The starting design was a 120-residue nanobody (VHH) that could not be placed with confidence anywhere on its target, a bacterial DUF4926 domain-containing protein. All structures and binding outcomes described here were computed, and none was measured.

Target sequence: MLELYQRVSLNRDFPEHNLKKGDIATLVDLVPHPTDGEDGYVLEVFNAIGESINVIIVPLSTVKPLKPDEILSVRSLIEVKS

Starting design: EVQLVESGGGLVKPGGSLRLSCAASGFTVSDAIMAWFRQAPGKEREFVSAILRRGRTFGADSVKGRFTISRDNAKNSLYLQMNSLRAEDTAVYYCAAVGISDGDEWKDYWGQGTLVTVSS

Predicted starting complex, target first:
């Protein structure tokens, strides 16, 4: 469905990764679920200036391709929490 | 129970080298995506390097060419070889296991960290 190294967006929040619906990442691998759960996409997350800031795994169904009728916007990652 | 225990941190001079270790228990390191993160004082935790289940590695631009991630499946351990250390590498380094599952969910596990100090 999705191809490696394309940009994708998240279709829901991942608070554990400080990521929100609509954030973008690059698809870098597909891994099978170790048991019977949904397989995972490995995503590399970059900040707005192109620095790699995370590598995460999310279920296949939580990402979608970028569309030509979408425009990118910027949000801050900085949140003061313990 | 999944546990990750980092070791090997310490004080090192700029230009020096250090090797961090992470002993894993409760899962097999080759079944997970293993990663190193770091957090410098007053900064957010940042990604350092990862190794995928099949052995492909990734590194943050700031450490490419200097840091090498590896694992030893016989010892169930993850390593970070840090070369050409700089003052900006001073941080607490965390071992992480990404994508371990017990049931239907992907879960991440973290160690307590090991401090690396590079003297200026």
């Amino acid at each position: 469905m999705l191809e490696l190294y394309q940009r994708v967006s998240l279709n829901r929040d991942f608070p554990e990764h400080n990521l929100k619906k609509g954030d973008i990442a690059t698809l870098v691998d597909l891994v099978p679920h170790p048991t019977d759960g949904e397989d995972g996409y490995v995503l590399e997350v970059f900040n707005a200036i192109g620095e790699s800031i995370n590598v995460i795994i999310v279920p296949l169904s939580t990402v979608k391709p970028l569309k030509p009728d979408e425009i990118l916007s910027v949000r801050s990652l900085i949140e003061v929490k313990s | 129970e999944v546990q990750l225990v980092e070791s090997g941190g310490g004080l090192v001079k700029p230009g020096g080298s250090l090797r961090l270790s992470c002993a894993a228990s409760g899962f097999t390191v080759s079944d997970a995506i293993m990663a190193w993160f770091r957090q410098a004082p007053g900064k957010e935790r940042e990604f350092v390097s990862a190794i995928l289940r099949r052995g492909r590695t990734f590194g943050a631009d700031s450490v490419k060419g200097r840091f090498t991630i590896s694992r030893d499946n016989a010892k169930n351990s993850l390593y970070l070889q840090m070369n050409s250390l700089r003052a900006e590498d001073t941080a607490v380094y965390y071992c992480a296991a990404v994508g371990i599952s017990d049931g239907d969910e992907w879960k991440d596990y973290w160690g307590q960290g090991t401090l690396v100090t590079v003297s200026s």

Residues are numbered sequentially along each chain, not by an antibody scheme. Each variant was made by editing the working design, meaning the best binder up to that point, and was compared with it.

## Variant 1: L52T, F58I and S101D

L52T and F58I changed CDR2, and S101D added a negative charge to CDR3. None of the old residues had assignable contacts. When introduced into this binder, the edits had essentially no effect on predicted binding. The variant also lacked a reliable placement, so no contacts could explain the result.

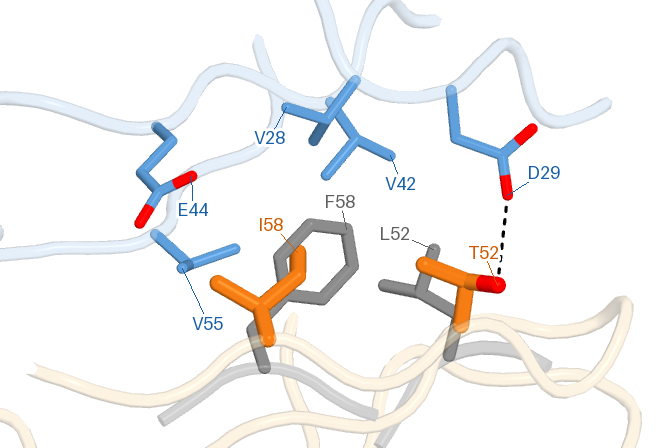
F58I and L52T, with old side chains in gray, new ones in orange and target V28, D29, V42, E44 and V55 in blue. Each close-up shows one of several predicted models, with close polar atoms joined by dashes; a bond that most other predictions lack is treated as absent in the text.

## Variant 2: R53V

R53V replaced a long, positively charged CDR2 residue, whose partners were unknown, with a short hydrophobic one. Following this edit, the target was predicted to be bound about as well as before. V53 made no consistent contact with it, and the starting design remained the working design.

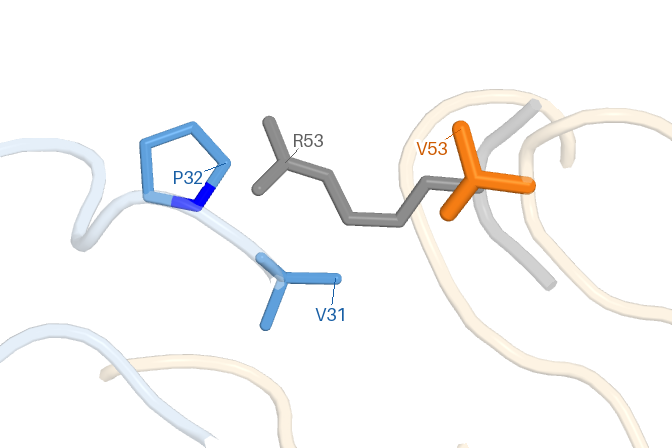
R53V with target V31 and P32.

## Variant 3: I33A, V98L and S101A

I33A shortened a CDR1 side chain, while in CDR3 V98L lengthened one and S101A removed a hydroxyl. The old residues had no defined partners. The binder bearing these edits was predicted to engage the target more tightly, and it became the working design.

A33 grazed target I57, L98 lay against target V55, and A101 rested on target H33 and P34. The binder now reached both a hydrophobic strand and a loop, which may explain the gain, although no single edit could be credited.

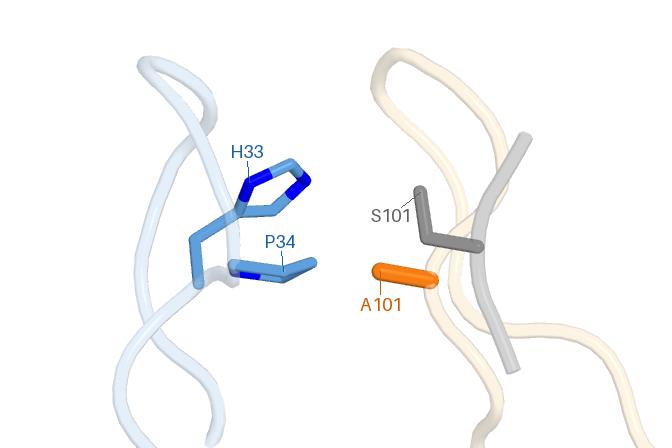
S101A with target H33 and P34.

## Variant 4: F58A

F58A removed a CDR2 aromatic ring that had pressed against target V28 and E44. The edit pushed predicted binding upward and was carried forward.

A58 only brushed target E44, S52 and V55. Less contact can be better, and here a rigid ring may have crowded the interface or kept water from the charged E44.

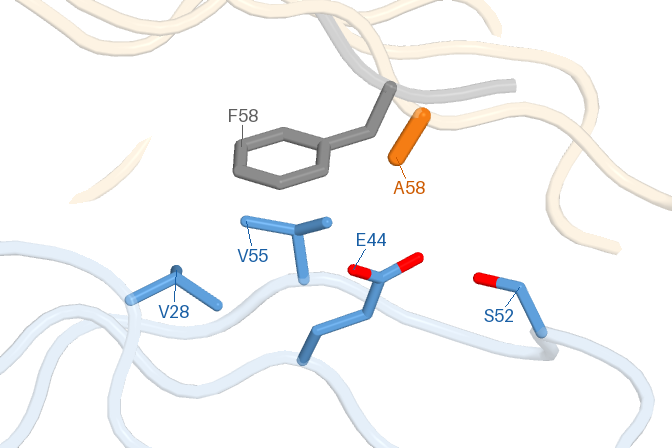
F58A with target V28, E44, S52 and V55.

## Variant 5: D104L

D104L put a hydrophobic side chain in place of a CDR3 aspartate that had no persistent target contact. The model suggested that this hardly affected recognition of the target, and D104 stayed.

L104 lay against target D36 and G37, and binder W106 gained contact with target P32. This polar stretch of loop probably offered leucine little hydrophobic surface to bury.

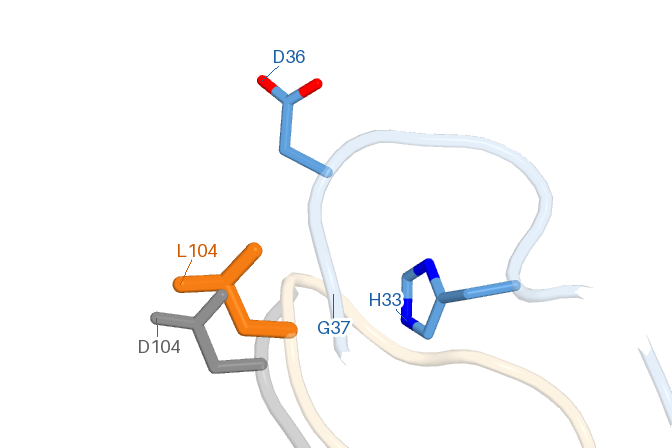
D104L with target H33, D36 and G37.

## Variant 6: A58L

A58L enlarged the alanine that lightly touched target E44, S52 and V55. Placed in the working design, it left predicted binding about where it was and was not kept.

L58 leaned on target E44, while binder A50 lost contact with target V55. The two changes may have offset each other. Some bulk was apparently tolerable here, perhaps because leucine adjusts more readily than a ring.

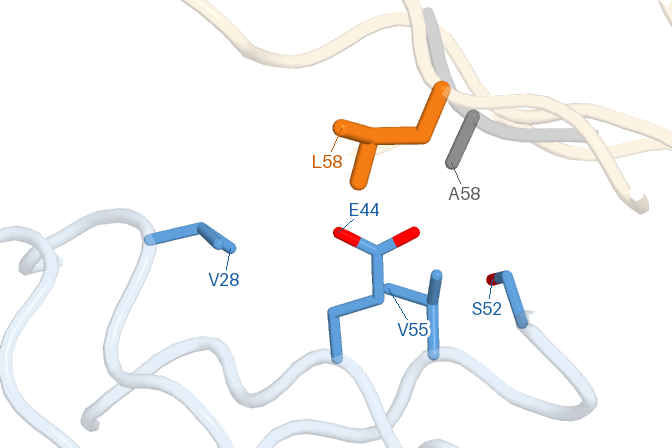
A58L with target V28, E44, S52 and V55.

## Variant 7: G59P

G59P exchanged a flexible CDR2 glycine, which grazed target S52, for proline. When introduced into this binder, it impaired predicted binding and was set aside.

P59 kept that light touch, but binder F47 lost its packing against target S52. Binder D61 also moved away from the like charge of target E51, which alone should have helped. Proline's restricted backbone may have disturbed the neighboring framework.

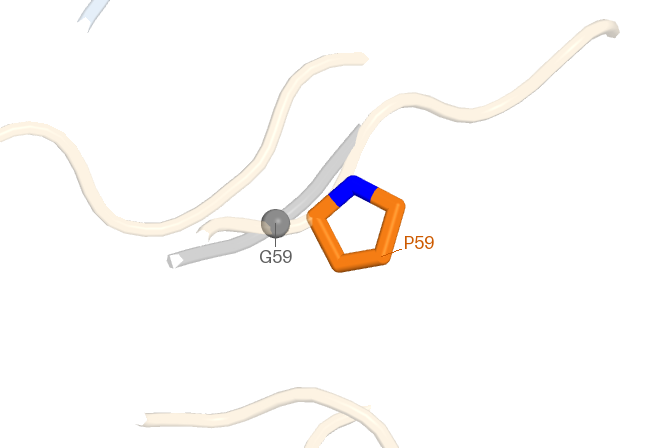
G59P, with no target residue near enough to be drawn.

## Variant 8: G103T

G103T added a branched side chain to a CDR3 glycine whose backbone hydrogen-bonded to target H33. Following the edit, the target was predicted to be bound less well, so G103 stayed.

T103 retained the hydrogen bond, and the contacts did not explain the loss. One possibility is that the loop needed backbone angles that glycine adopts easily and threonine does not.

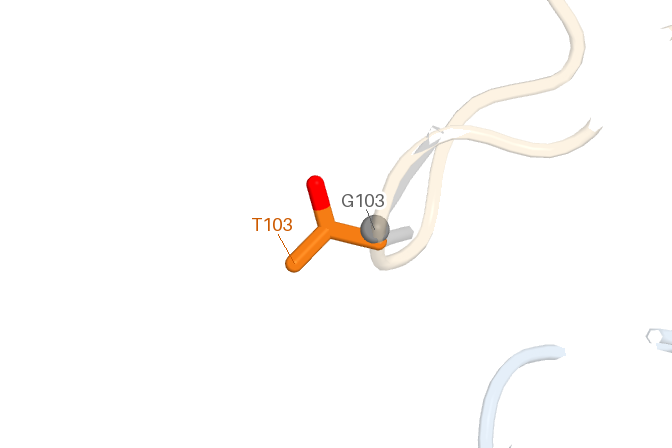
G103T, with no target residue within drawing distance.

## Variant 9: A50F

A50F placed a large ring where a CDR2 methyl group had rested on target V55. The binder bearing it was predicted to engage the target less tightly than the working design, which kept A50.

F50 touched target E44 as well as V55, while binder W106 traded target P59 for P32. The ring may have wedged the two surfaces into a poorer fit, with effects reaching CDR3.

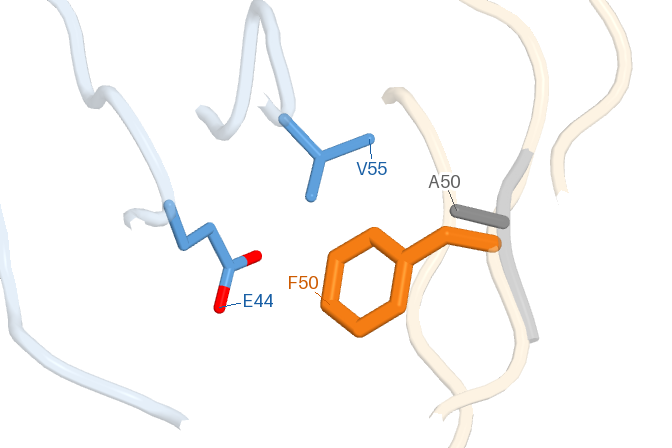
A50F with target E44 and V55.

## Variant 10: L98Q

L98Q put a polar amide in place of the CDR3 leucine lying against target V55. It pushed predicted binding sharply downward and was dropped.

Q98 formed a hydrogen bond to the backbone of target V55 in place of the packing. That bond probably could not repay both the lost hydrophobic contact and the cost of stripping water from the amide.

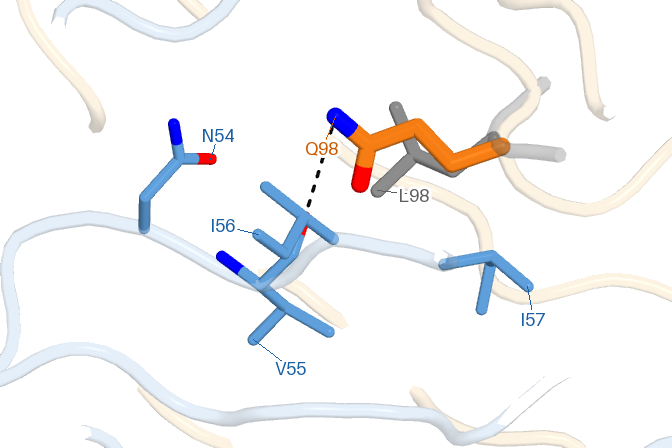
L98Q with target N54, V55, I56 and I57.

## Variant 11: L98V

L98V returned the same leucine, still against target V55, to the valine of the starting design. The model suggested that this enhanced recognition of the target. The variant became the working design, carrying I33A, F58A and S101A.

V98 nestled against target I56 and I57. Binder D104 gained a backbone hydrogen bond to target H33 and contact with G37, and binder W106 reached target P32. The shorter side chain seemed to let CDR3 settle more closely. This also suggested that the gain in variant 3 had come from one or both alanines.

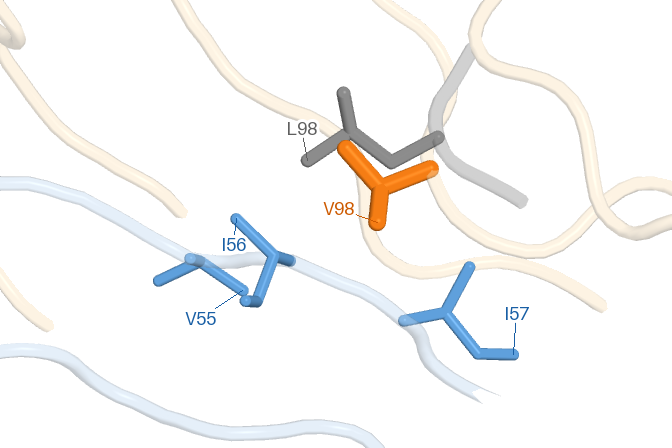
L98V with target V55, I56 and I57.

## Variant 12: A101V

A101V enlarged the CDR3 alanine resting on target H33 and P34. Placed in the working design, it shifted predicted binding unfavorably and was not retained.

V101 touched the same pair, but binder G103 lost its hydrogen bond to target H33, and binder D104 lost contact with target G37. The extra methyl groups probably propped the two loops apart.

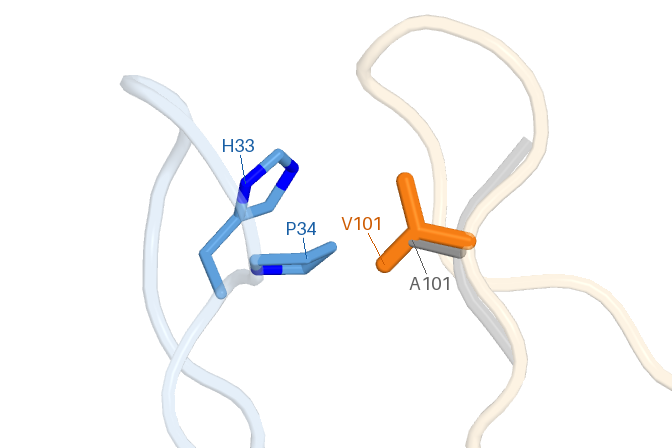
A101V with target H33 and P34.

## Variant 13: D104P

D104P replaced the aspartate that now touched target G37 and hydrogen-bonded through its backbone to target H33. When introduced into this binder, it had no clear effect on predicted binding, and D104 remained.

P104 kept the hydrogen bond but not the G37 contact. Because proline has no backbone NH to donate, the bond presumably used the carbonyl oxygen, which any residue can supply.

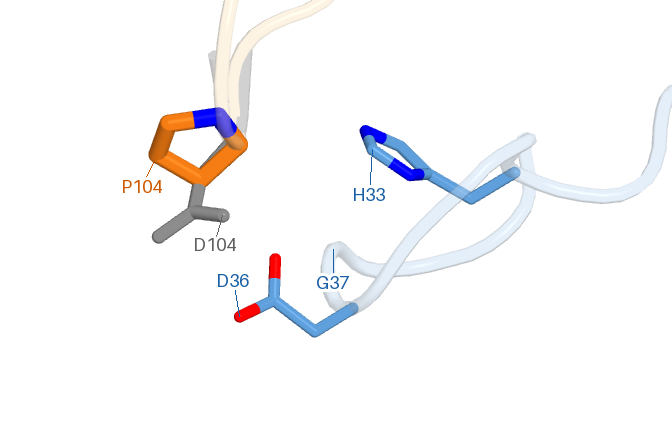
D104P with target H33, D36 and G37.

## Variant 14: A58H

A58H introduced a polar ring where alanine skimmed target E44 and S52. Following this edit, the target was predicted to be bound worse than by the working design, so A58 stayed.

H58 packed against target V28 and E44 and hydrogen-bonded to the latter. Binder R56 lost its salt bridge with target E44 while gaining a hydrogen bond to Y5, and binder D104 lost target H33 and G37. Histidine may have displaced a better partner for E44. Both rings tried here fared worse than alanine.

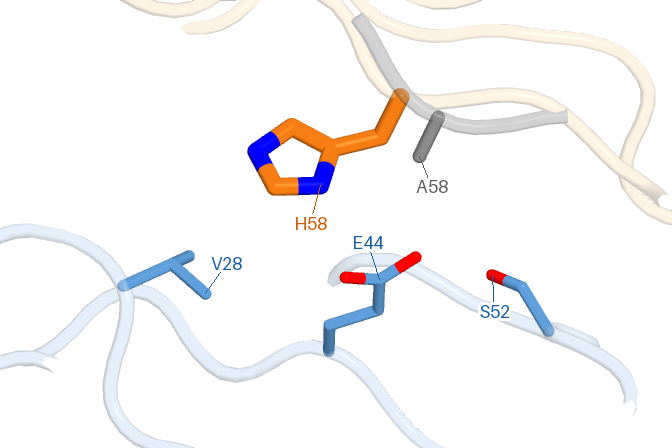
A58H with target V28, E44 and S52.

## Variant 15: A50V, V98W and D108T

A50V, V98W and D108T were made together. A50 had rested on target V55, V98 had packed against target I56 and I57, and D108 in CDR3 had grazed target H17 and I57. The binder bearing all three was predicted to engage the target far less tightly and was discarded.

It could no longer be placed reliably. Enlarging two residues that faced the same strand may have prevented a close approach, but the edits' separate effects were unknown.

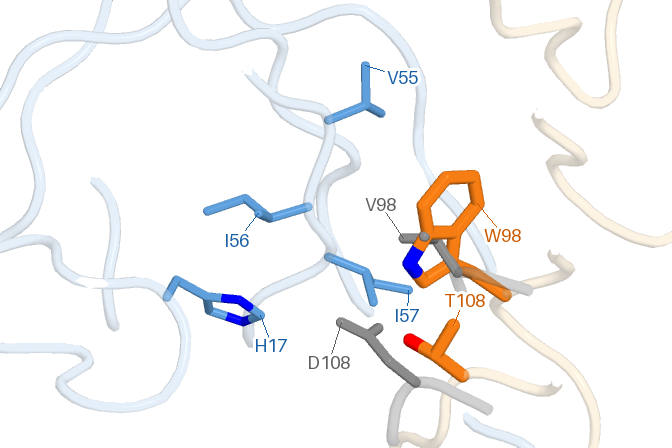
V98W and D108T with target H17, V55, I56 and I57.

## Variant 16: D104T

D104T removed the charge from the CDR3 residue contacting target H33 and G37. It moved predicted binding neither clearly up nor down, and the working design was unchanged.

T104 preserved both the backbone hydrogen bond and the packing. With leucine, proline and threonine all tolerated, the side chain here seemed to matter little.

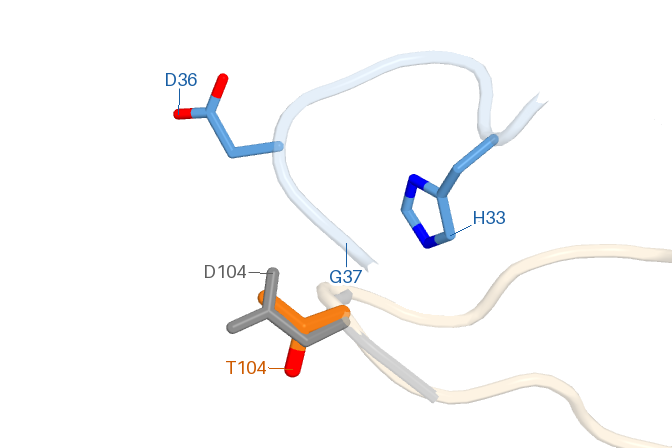
D104T with target H33, D36 and G37.

## Variant 17: R53F, G59A and G103P

R53F and G59A in CDR2 were combined with G103P in CDR3. R53 had formed a salt bridge with target D29, hydrogen-bonded to the backbone of L30 and lain against V31. G59 had brushed target S52, and the G103 backbone had bonded to target H33. Together the edits pushed predicted binding steeply downward, and none was kept.

F53 packed against target V31, V42 and I57 without the polar bonds, A59 still brushed target S52, and P103 made no lasting contact. Binder V98 lost target I57, and binder D104 lost target H33 and G37. Both CDRs appeared disturbed, so no one edit could be blamed.

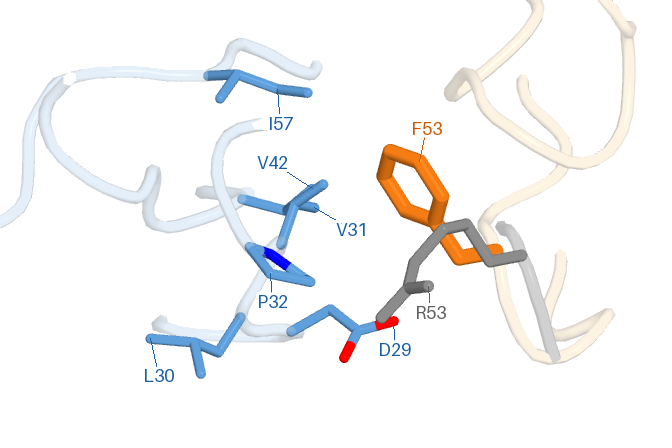
R53F with target D29, L30, V31, P32, V42 and I57.

## Variant 18: R53T

R53T alone replaced the arginine that held target D29, L30 and V31. The model suggested that this hindered recognition of the target, and R53 stayed.

T53 packed against target D29 and hydrogen-bonded to it through both backbone and side chain. Binder A33 gained target V42, but binder D104 lost target H33 and G37. Neutral hydrogen bonds probably could not replace arginine's charge and reach. R53V may have seemed harmless earlier because the starting design had no settled interface to lose.

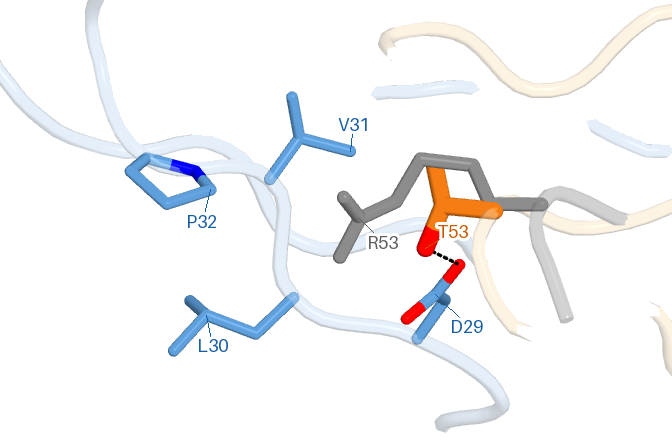
R53T with target D29, L30, V31 and P32.

## Variant 19: R56K, G59S and V98T

R56K and G59S in CDR2 accompanied V98T in CDR3. R56 had lain against target Y5 and formed a salt bridge with E44, G59 had grazed target S52, and V98 had packed against target I56 and I57. Placed in the working design, the edits caused a large unfavorable shift in predicted binding and were not adopted.

K56 kept target Y5 but lost the salt bridge, S59 still grazed target S52, and T98 only skimmed target V55, I56 and I57. These conservative-looking edits may have weakened charge pairing and hydrophobic packing at once, though their shares could not be separated.

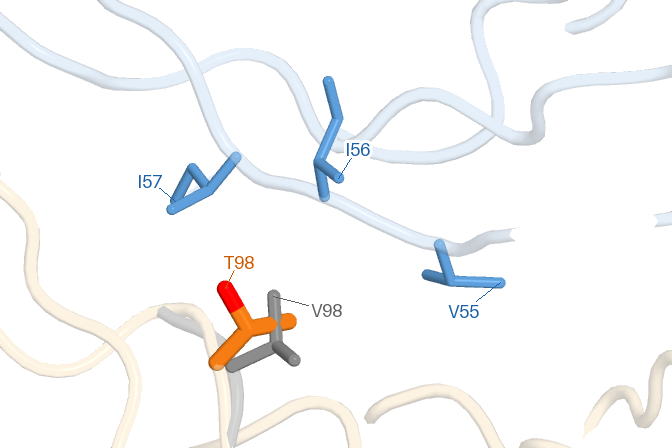
V98T with target V55, I56 and I57.

## The final design and what the target favors

The best design overall was variant 11, which differed from the start by I33A, F58A and S101A. It was predicted to bind far better than the start, with moderate confidence in the modelled interface.

Final design: EVQLVESGGGLVKPGGSLRLSCAASGFTVSDAAMAWFRQAPGKEREFVSAILRRGRTAGADSVKGRFTISRDNAKNSLYLQMNSLRAEDTAVYYCAAVGIADGDEWKDYWGQGTLVTVSS

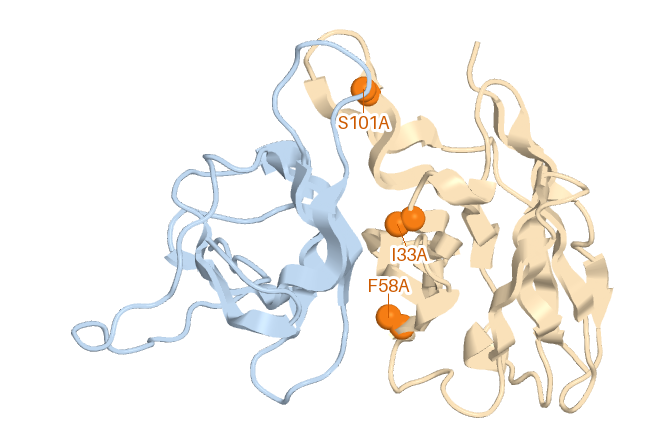
The final complex, with the target in pale blue, the binder in pale orange and the side chains changed by I33A, F58A and S101A as orange spheres.

The predictions favored close hydrophobic packing along the target's I53 to I57 strand, supplied by framework F37 and F47, a small A50 and a compact V98. On the neighboring surface, binder L52 touched target V28, and arginines at binder positions 53 and 56 paired with the acidic target residues D29 and E44. The target loop around H33 was best met by a small A101, a flexible G103 and the backbone of binder position 104, whose side chain could vary. Binder W106, never edited, spread across that loop and target V31 and I57 and hydrogen-bonded to the backbone of target E38.

In the binder, the predictions preferred alanine or leucine at 58. They disfavored rings at 50 and 58, a polar residue at 98, added bulk at 101, threonine at 53 or 103, and proline at 59. Overall, they favored side chains modest enough to let CDR2 and CDR3 sit against the target together with the salt bridges intact.